# Editing a nanobody against bacterial ribosomal protein uS7

The target is the bacterial small ribosomal subunit protein uS7: MPRKGHVRKRDSLLDTRFGNLAVTKFINKVMLDGKKSTAEKIVYEALDKAAEKLGVEPIEVFNKAMENVKPLVEVRSRRVGGATYQVPVEVAPARAQALAIRWIISYSRGKKGMPMNERLSREFIDAYKGEGSSIKKREDTHKMAEANRAFAHYRW

The starting nanobody, numbered sequentially along its chain: DVQLVESGGGSVQAGGSLRLSCAASGRISDNFKSAWFRQAPGKEREFVVAIMLALGLKSYADSVKGRFTISVDNAKDTVYLQMNSLKPEDTAVYYCAAKSRNRDGDDGTSYWGLGTQVTVSS

Predicted complex (target, then binder):
């Protein structure tokens, strides 16, 4: 339950526009130097631009892009008999969300020649369509798990 | 808790086929992986085949590649093992196994069936 009238640094004080925890976490990860209002403006503008191009509501852009980017499996290093192996593991929901947020932001920041709201907008549009760098990262993550399928029976 | 019940075991001549079924008491979609293992008399339990359900990734032991096929029917919460071109060396008790989701996705709870006997005669 959120606190009345008080802001806590790590609390899930919901974003002012959508009241959505995942959007709030995304804004916090975009934020630089504690400038939350600047990060909110950037994210809302990006979603609005993407929504206009896609012909849907801004929250629908966010939700579908996030769901499309979330990985299902990844590899983790495990030690067996003194050797290290890459073992396919399921990605827990909280981690899948964190990875999707991280990838969308990092690949947006890697774009050049435009402000951050435009960078995020393009990445959101691509992710919504099942395309773009964040989706490519998800696919590569899954391909790494497939390449290591021989260890799928690890620790039964 | 998930209960696993194997069926379809029996006796067959070399070169024959059998289809094992593993019925789960819970939804298979809640499981992270399903597998078949086997244990011959006097030997340790050995891996036969596994499937990671999220991506449908299949892994077969070398000794059964090309002869055995794992499949899943989500509507029936059942895992199948189609065994073709059976050899006397395939004689064993076959166990169905499943691993549920847990915490941070690394180790779920493992569930094992009681096993079904497969006997392949020369």
């Amino acid at each position: 339950m959120p606190r009345k009238g008080h802001v806590r640094k790590r609390d899930s004080l919901l974003d002012t526009r959508f009241g959505n925890l995942a959007v709030t976490k995304f804004i916090n990860k975009v934020m630089l130097d504690g400038k939350k209002s600047t990060a909110e403006k950037i994210v809302y503008e990006a979603l609005d631009k993407a929504a206009e191009k896609l012909g849907v509501e801004p929250i629908e852009v966010f939700n579908k892009a996030m769901e499309n980017v979330k990985p299902l499996v990844e590899v983790r290093s495990r030690r067996v008999g003194g050797a290290t192996y890459q073992v396919p593991v399921e990605v827990a929901p909280a981690r899948a969300q964190a990875l999707a947020i991280r990838w969308i932001i990092s690949y947006s920041r890697g774009k050049k020649g435009m402000p951050m709201n435009e960078r995020l907008s393009r990445e959101f549009i691509d992710a919504y369509k099942g395309e773009g760098s964040s989706i490519k990262k998800r696919e590569d993550t899954h391909k790494m798990a497939e390449a290591n399928r021989a260890f799928a029976h690890y620790r039964w | 808790d998930v209960q696993l019940v194997e069926s379809g075991g029996g006796s067959v001549q070399a070169g024959g086929s059998l289809r094992l079924s593993c019925a789960a008491s819970g939804r298979i979609s809640d499981n992270f992986k399903s597998a078949w293992f086997r244990q011959a008399p006097g030997k340790e339990r050995e891996f036969v085949v596994a499937i990671m359900l999220a991506l449908g990734l299949k892994s077969y032991a070398d000794s059964v590649k090309g002869r055995f096929t794992i499949s899943v029917d989500n509507a029936k919460d059942t895992v199948y093992l189609q065994m073709n071109s059976l050899k006397p060396e395939d004689t064993a008790v076959y166990y169905c196994a499943a691993k549920s989701r847990n915490r941070d996705g690394d180790d779920g709870t493992s569930y094992w069936g009681l096993g079904t006997q497969v006997t392949v005669s020369s």

Every structure and every effect on binding described here comes from computation, not from experiment.

1. We begin with arginine in place of the nanobody's Phe32, which is expected to leave affinity about the same. This CDR1 phenylalanine rests against target Val89 and Glu90, whereas arginine only grazes Glu90. The ring's packing therefore seems dispensable. The starting design remains our reference, the best so far, on which we build.

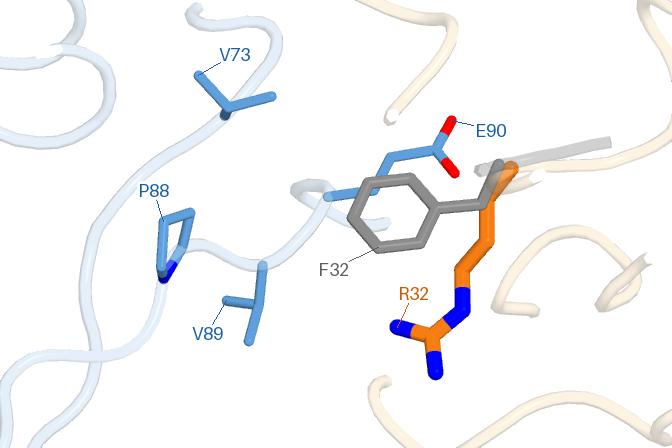
Arginine (orange) in place of Phe32 (gray), with target Val73, Pro88, Val89 and Glu90 in blue. Only one of the repeated predictions is pictured each time, with dashes for its possible hydrogen bonds; only those that persist from model to model count as bonds in the text.

2. With glycine in place of Ser110, predicted affinity is essentially unchanged. This CDR3 serine just brushes target Trp156, and glycine makes no lasting contact, so there is apparently little to lose. We keep the reference.

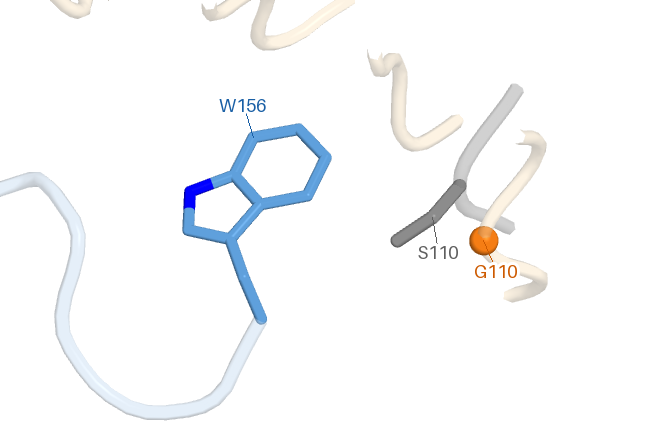
Glycine in place of Ser110, with target Trp156.

3. Proline in place of Ser34, together with valine in place of Ala97, is expected to reduce affinity. Valine in CDR3 still meets target Trp156, but in CDR1, Phe32 loses its packing and Lys33 its hydrogen bond to target Ala152. Proline may distort that loop, or the branched valine may crowd the site. Neither edit is kept.

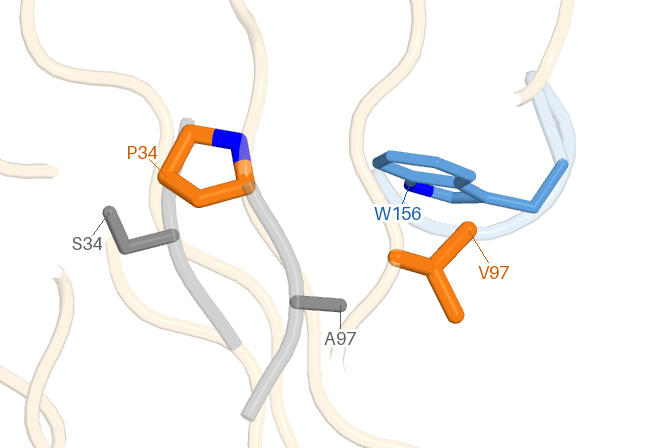
Valine in place of Ala97 and proline in place of Ser34, with target Trp156.

4. Next come tyrosine in place of Lys33 and alanine in place of Asp104, with no appreciable change expected in affinity. Tyrosine stays against target Trp156 and trades lysine's hydrogen bonds to the target backbone at Ala152 and Tyr154 for one at Pro88. In CDR3, position 104 gives up its backbone bond to target Arg76. Gains and losses may cancel, and the reference stands.

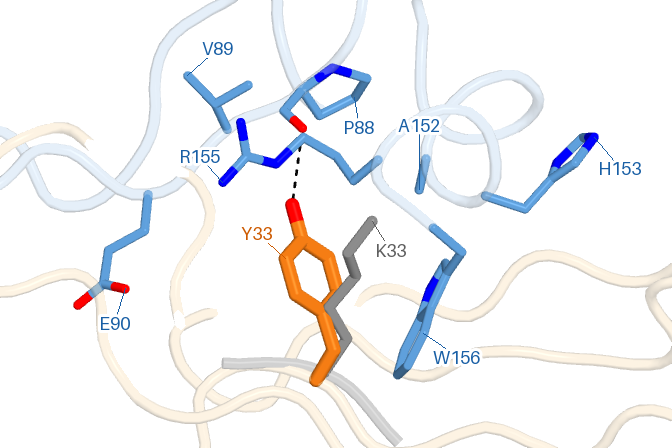
Tyrosine in place of Lys33, with target residues including Pro88, Ala152 and Trp156.

5. Serine in place of Ala97 and tyrosine in place of Arg103 are together expected to enhance affinity. Serine preserves the packing against target Trp156 and adds a hydrogen bond with little extra bulk. Further along CDR3, where arginine hardly reached the target, the tyrosine ring lies along its Glu90, Val91, Ala92 and Pro93. Either edit could be responsible, and both enter the new reference.

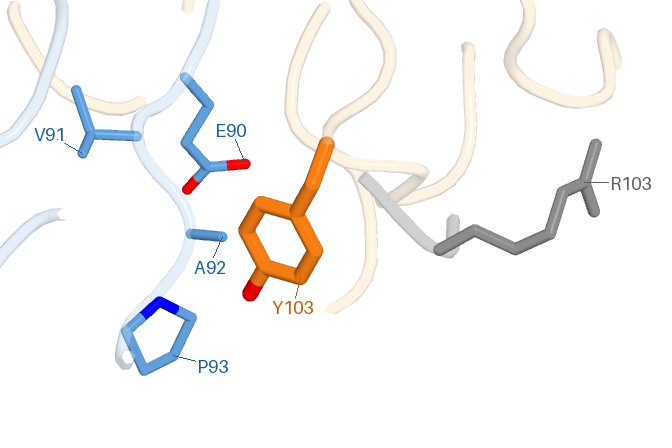
Tyrosine in place of Arg103, with target Glu90 to Pro93 and the old binder overlaid on the new pose.

6. Now take glutamine in place of Ser59 and valine in place of Tyr103, a pair expected to reduce affinity. Glutamine in CDR2 gains packing against target Arg149 and Ala150, but valine only skims target Ala92. Losing the broad aromatic surface plausibly outweighs that gain, and we drop both edits.

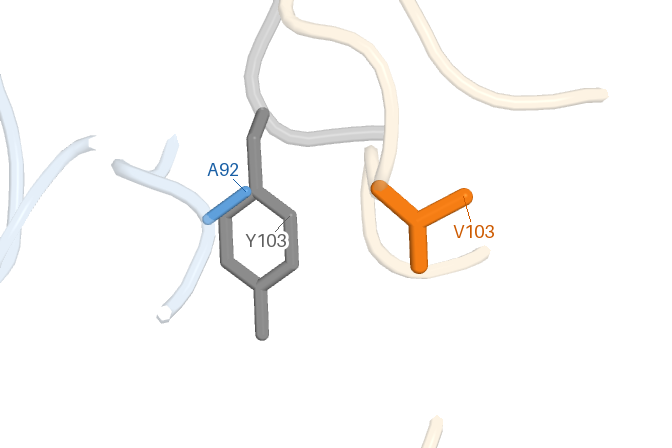
Valine in place of Tyr103, with target Ala92 and the old binder overlaid on the new pose.

7. A design with glycine in place of Leu55 and tyrosine in place of Arg101 is expected to reduce affinity. The CDR2 leucine covers target Leu72, Val73 and His142, a largely nonpolar patch that glycine cannot fill. In CDR3, tyrosine exchanges a salt bridge to target Glu90 for contact with Val89 beside it. Either loss could matter. The reference is unchanged.

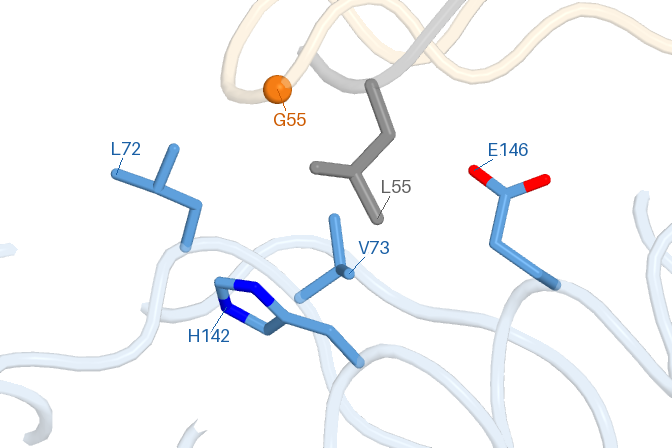
Glycine in place of Leu55, with target Leu72, Val73, His142 and Glu146.

8. Tyrosine in place of Ser97 and lysine in place of Arg101 are expected to reduce affinity sharply. Target Trp156 loses its hydrogen bond and close packing with position 97, along with its contact with framework Trp112. Lysine, though still positive, does not sustain the salt bridge to target Glu90. A likely problem is that tyrosine is too large for the space beside Trp156. Both edits are discarded.

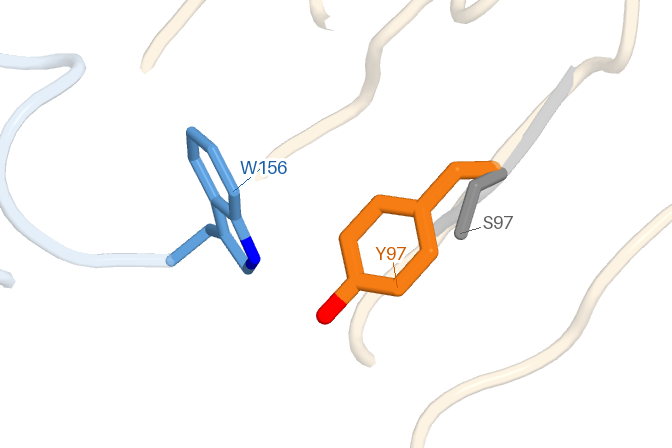
Tyrosine in place of Ser97, with target Trp156 and the old binder overlaid on the new pose.

9. Here we have glycine in place of Ser34, isoleucine in place of Ser97 and tryptophan in place of Asp104, which are expected to reduce affinity greatly. The new tryptophan spreads over target Arg76, Arg78, Val87 and Val89. However, isoleucine cannot supply serine's hydrogen bond to target Trp156, and nanobody Arg101 loses its salt bridge. Bulk at 97 is again a suspect, as is a looser CDR1. We return to the reference.

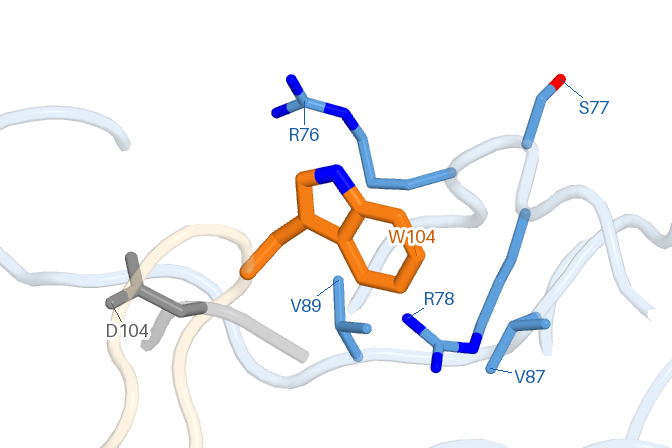
Tryptophan in place of Asp104, with target Arg76, Ser77, Arg78, Val87 and Val89.

10. Asparagine in place of Arg101 is expected to enhance affinity. The salt bridge to target Glu90 gives way to a hydrogen bond with that residue's backbone and packing against its neighbour Val89. Nanobody Lys33, Met52 and Leu53 also gain contacts along this strand, which suggests that a short polar side chain lets it settle more snugly. This design becomes the reference.

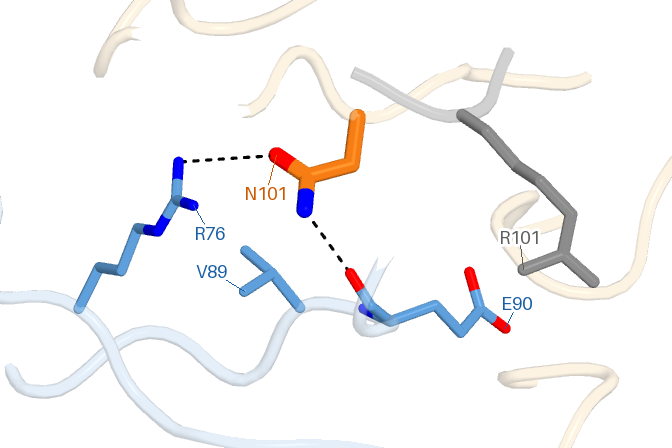
Asparagine in place of Arg101, with target Arg76, Val89 and Glu90 and the old binder overlaid on the new pose.

11. Combining leucine in place of Phe32, phenylalanine in place of Leu55 and alanine in place of Ser97 is expected to reduce affinity. Position 32 stays peripheral, and the ring at 55 retains leucine's contacts while reaching target Glu146. Alanine forfeits the hydrogen bond to target Trp156, and nanobody Lys33 and Asn101 lose bonds to the target backbone. These polar losses may explain the result. Nothing is carried forward.

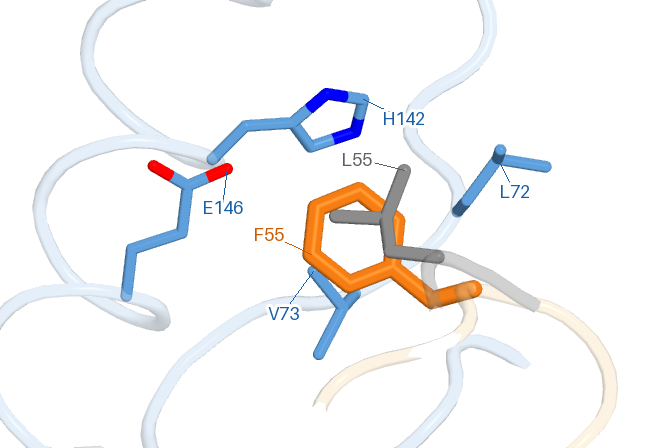
Phenylalanine in place of Leu55, with target Leu72, Val73, His142 and Glu146.

12. With isoleucine in place of Met52, phenylalanine in place of Leu55 and serine in place of Tyr103, affinity is expected to hold roughly steady. Isoleucine covers target Val73 and Pro88 to Glu90 as methionine does, and phenylalanine again adds target Glu146. Tyr103, which in this reference leans only on target Arg95, may have less to lose than before. CDR2 appears to tolerate other hydrophobic residues, but the reference stays.

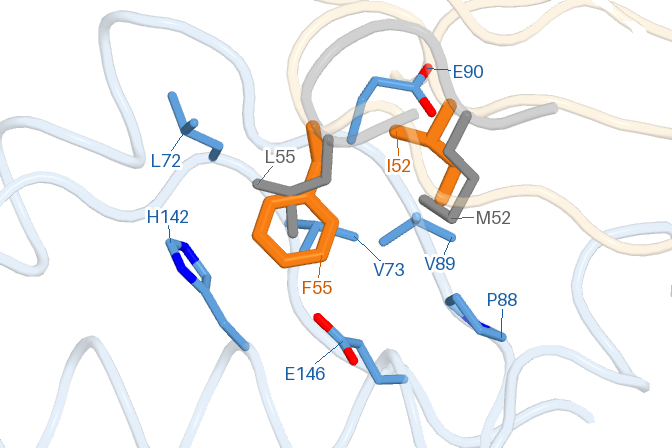
Isoleucine in place of Met52 and phenylalanine in place of Leu55, with target residues including Val73, Pro88 and His142.

13. Histidine in place of Asp30, tyrosine in place of Gly105 and glutamine in place of Asp107 are expected to reduce affinity. None of the new residues holds a stable contact with the target. Position 105 loses its backbone bond to target Arg78, and neutral glutamine cannot reproduce aspartate's salt bridges to target Arg78 and Arg155. This basic region probably suits a flexible, acidic loop. We set these edits aside.

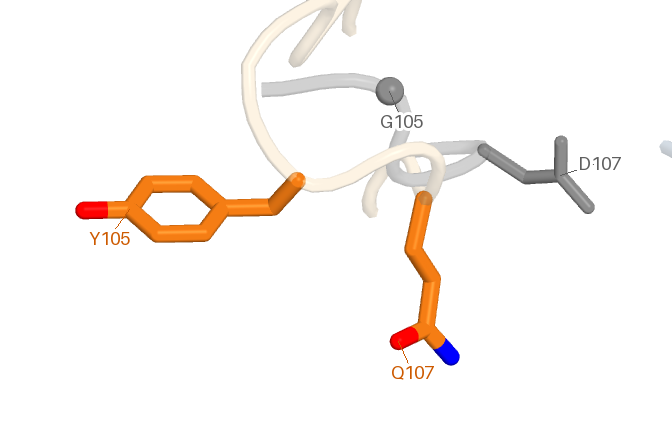
Tyrosine in place of Gly105 and glutamine in place of Asp107, with the old binder overlaid on the new pose and no target residue near enough to draw.

14. Arginine in place of Lys33 is expected to reduce affinity. It keeps the charge, the bond to target Ala152 and the contact with target Trp156. Hydrogen bonds to target Pro88 and Glu90 disappear, however, and new packing against Glu90 apparently does not compensate. The reference retains lysine.

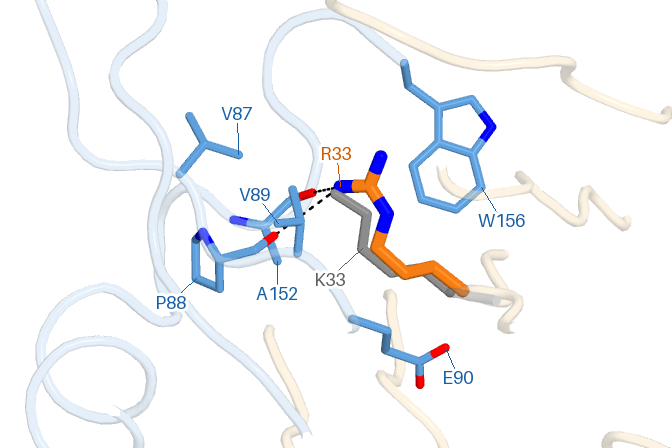
Arginine in place of Lys33, with target Val87 to Glu90, Ala152 and Trp156.

15. Arginine in place of Lys33, phenylalanine in place of Ser34 and proline in place of Ser110 are jointly expected to enhance affinity. Arginine now bonds to the target backbone at both Pro88 and Ala152 and forms a salt bridge with Glu90. Proline sets its ring against target Trp156, while phenylalanine has scarcely any target contact. Since arginine alone is unfavorable, its companions seem to matter, perhaps by shaping the loops. All three edits pass into the reference.

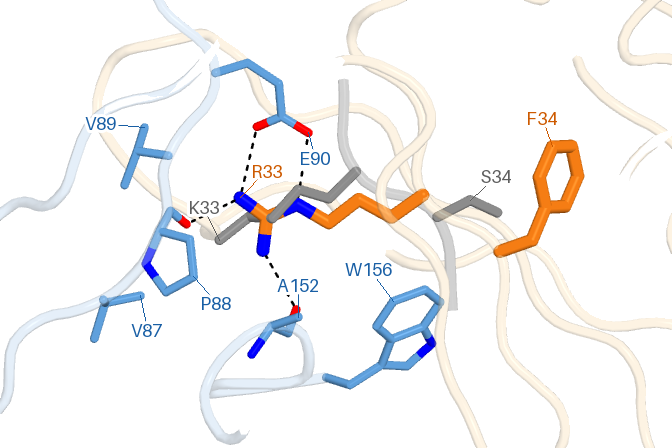
Arginine in place of Lys33 and phenylalanine in place of Ser34, with target Val87 to Glu90, Ala152 and Trp156.

16. Putting valine in place of Ala50 and serine in place of Gly108 is expected to enhance affinity. The CDR2 alanine only grazes target His153, whereas valine fits against target Ala152, His153 and Trp156. Position 108 has no persistent contact before or after. Better nonpolar filling is thus the likelier explanation, though serine could influence CDR3. Both edits are kept.

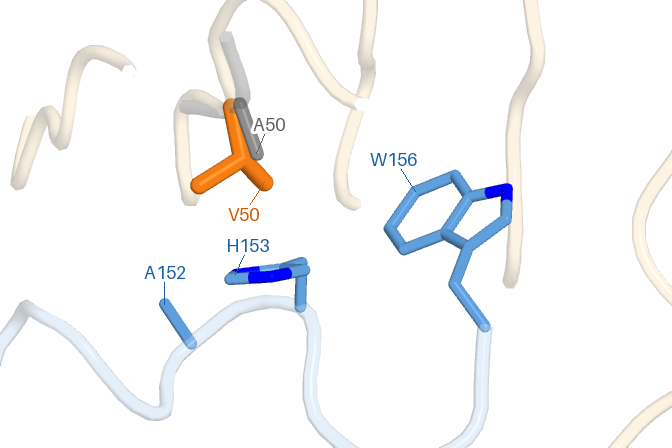
Valine in place of Ala50, with target Ala152, His153 and Trp156.

Design 16 is the best overall, with a predicted affinity far above that of the start: DVQLVESGGGSVQAGGSLRLSCAASGRISDNFRFAWFRQAPGKEREFVVVIMLALGLKSYADSVKGRFTISVDNAKDTVYLQMNSLKPEDTAVYYCSAKSNNYDGDDSTPYWGLGTQVTVSS

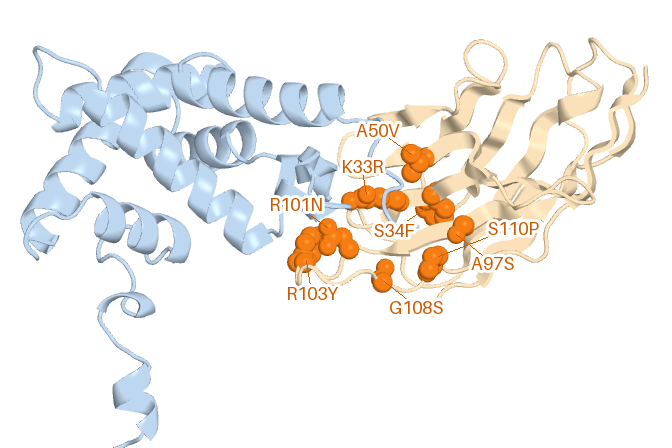
The final complex, with the target in pale blue, the nanobody in pale orange and side chains that differ from the start as orange spheres.

So what does uS7 want from a binder? The predictions favor a close enclosure of its terminal Trp156, built from nanobody Arg33, Ala35, Phe37, Val50, Ser97, Lys99, Pro110 and Trp112. They point to a small hydrogen-bonding residue at 97 and compact nonpolar ones at 50 and 110, although each of these arrives alongside other edits.

Along target Pro88 to Pro93, they favor a short amide at nanobody position 101 and, less firmly, an aromatic ring at 103. Arginine at 33 is favored only in the company of Phe34 and Pro110. Hydrophobic side chains at 52, 55 and 57 cover target Val73 and the nearby helix, while an acidic residue at 107 pairs with target Arg155.

The predictions lean against large or branched residues at 97, removing the side chain at 55, and combining bulk at 105 with loss of charge at 107. Extra contacts elsewhere do not appear to make up for a disturbed fit around the target's Trp156.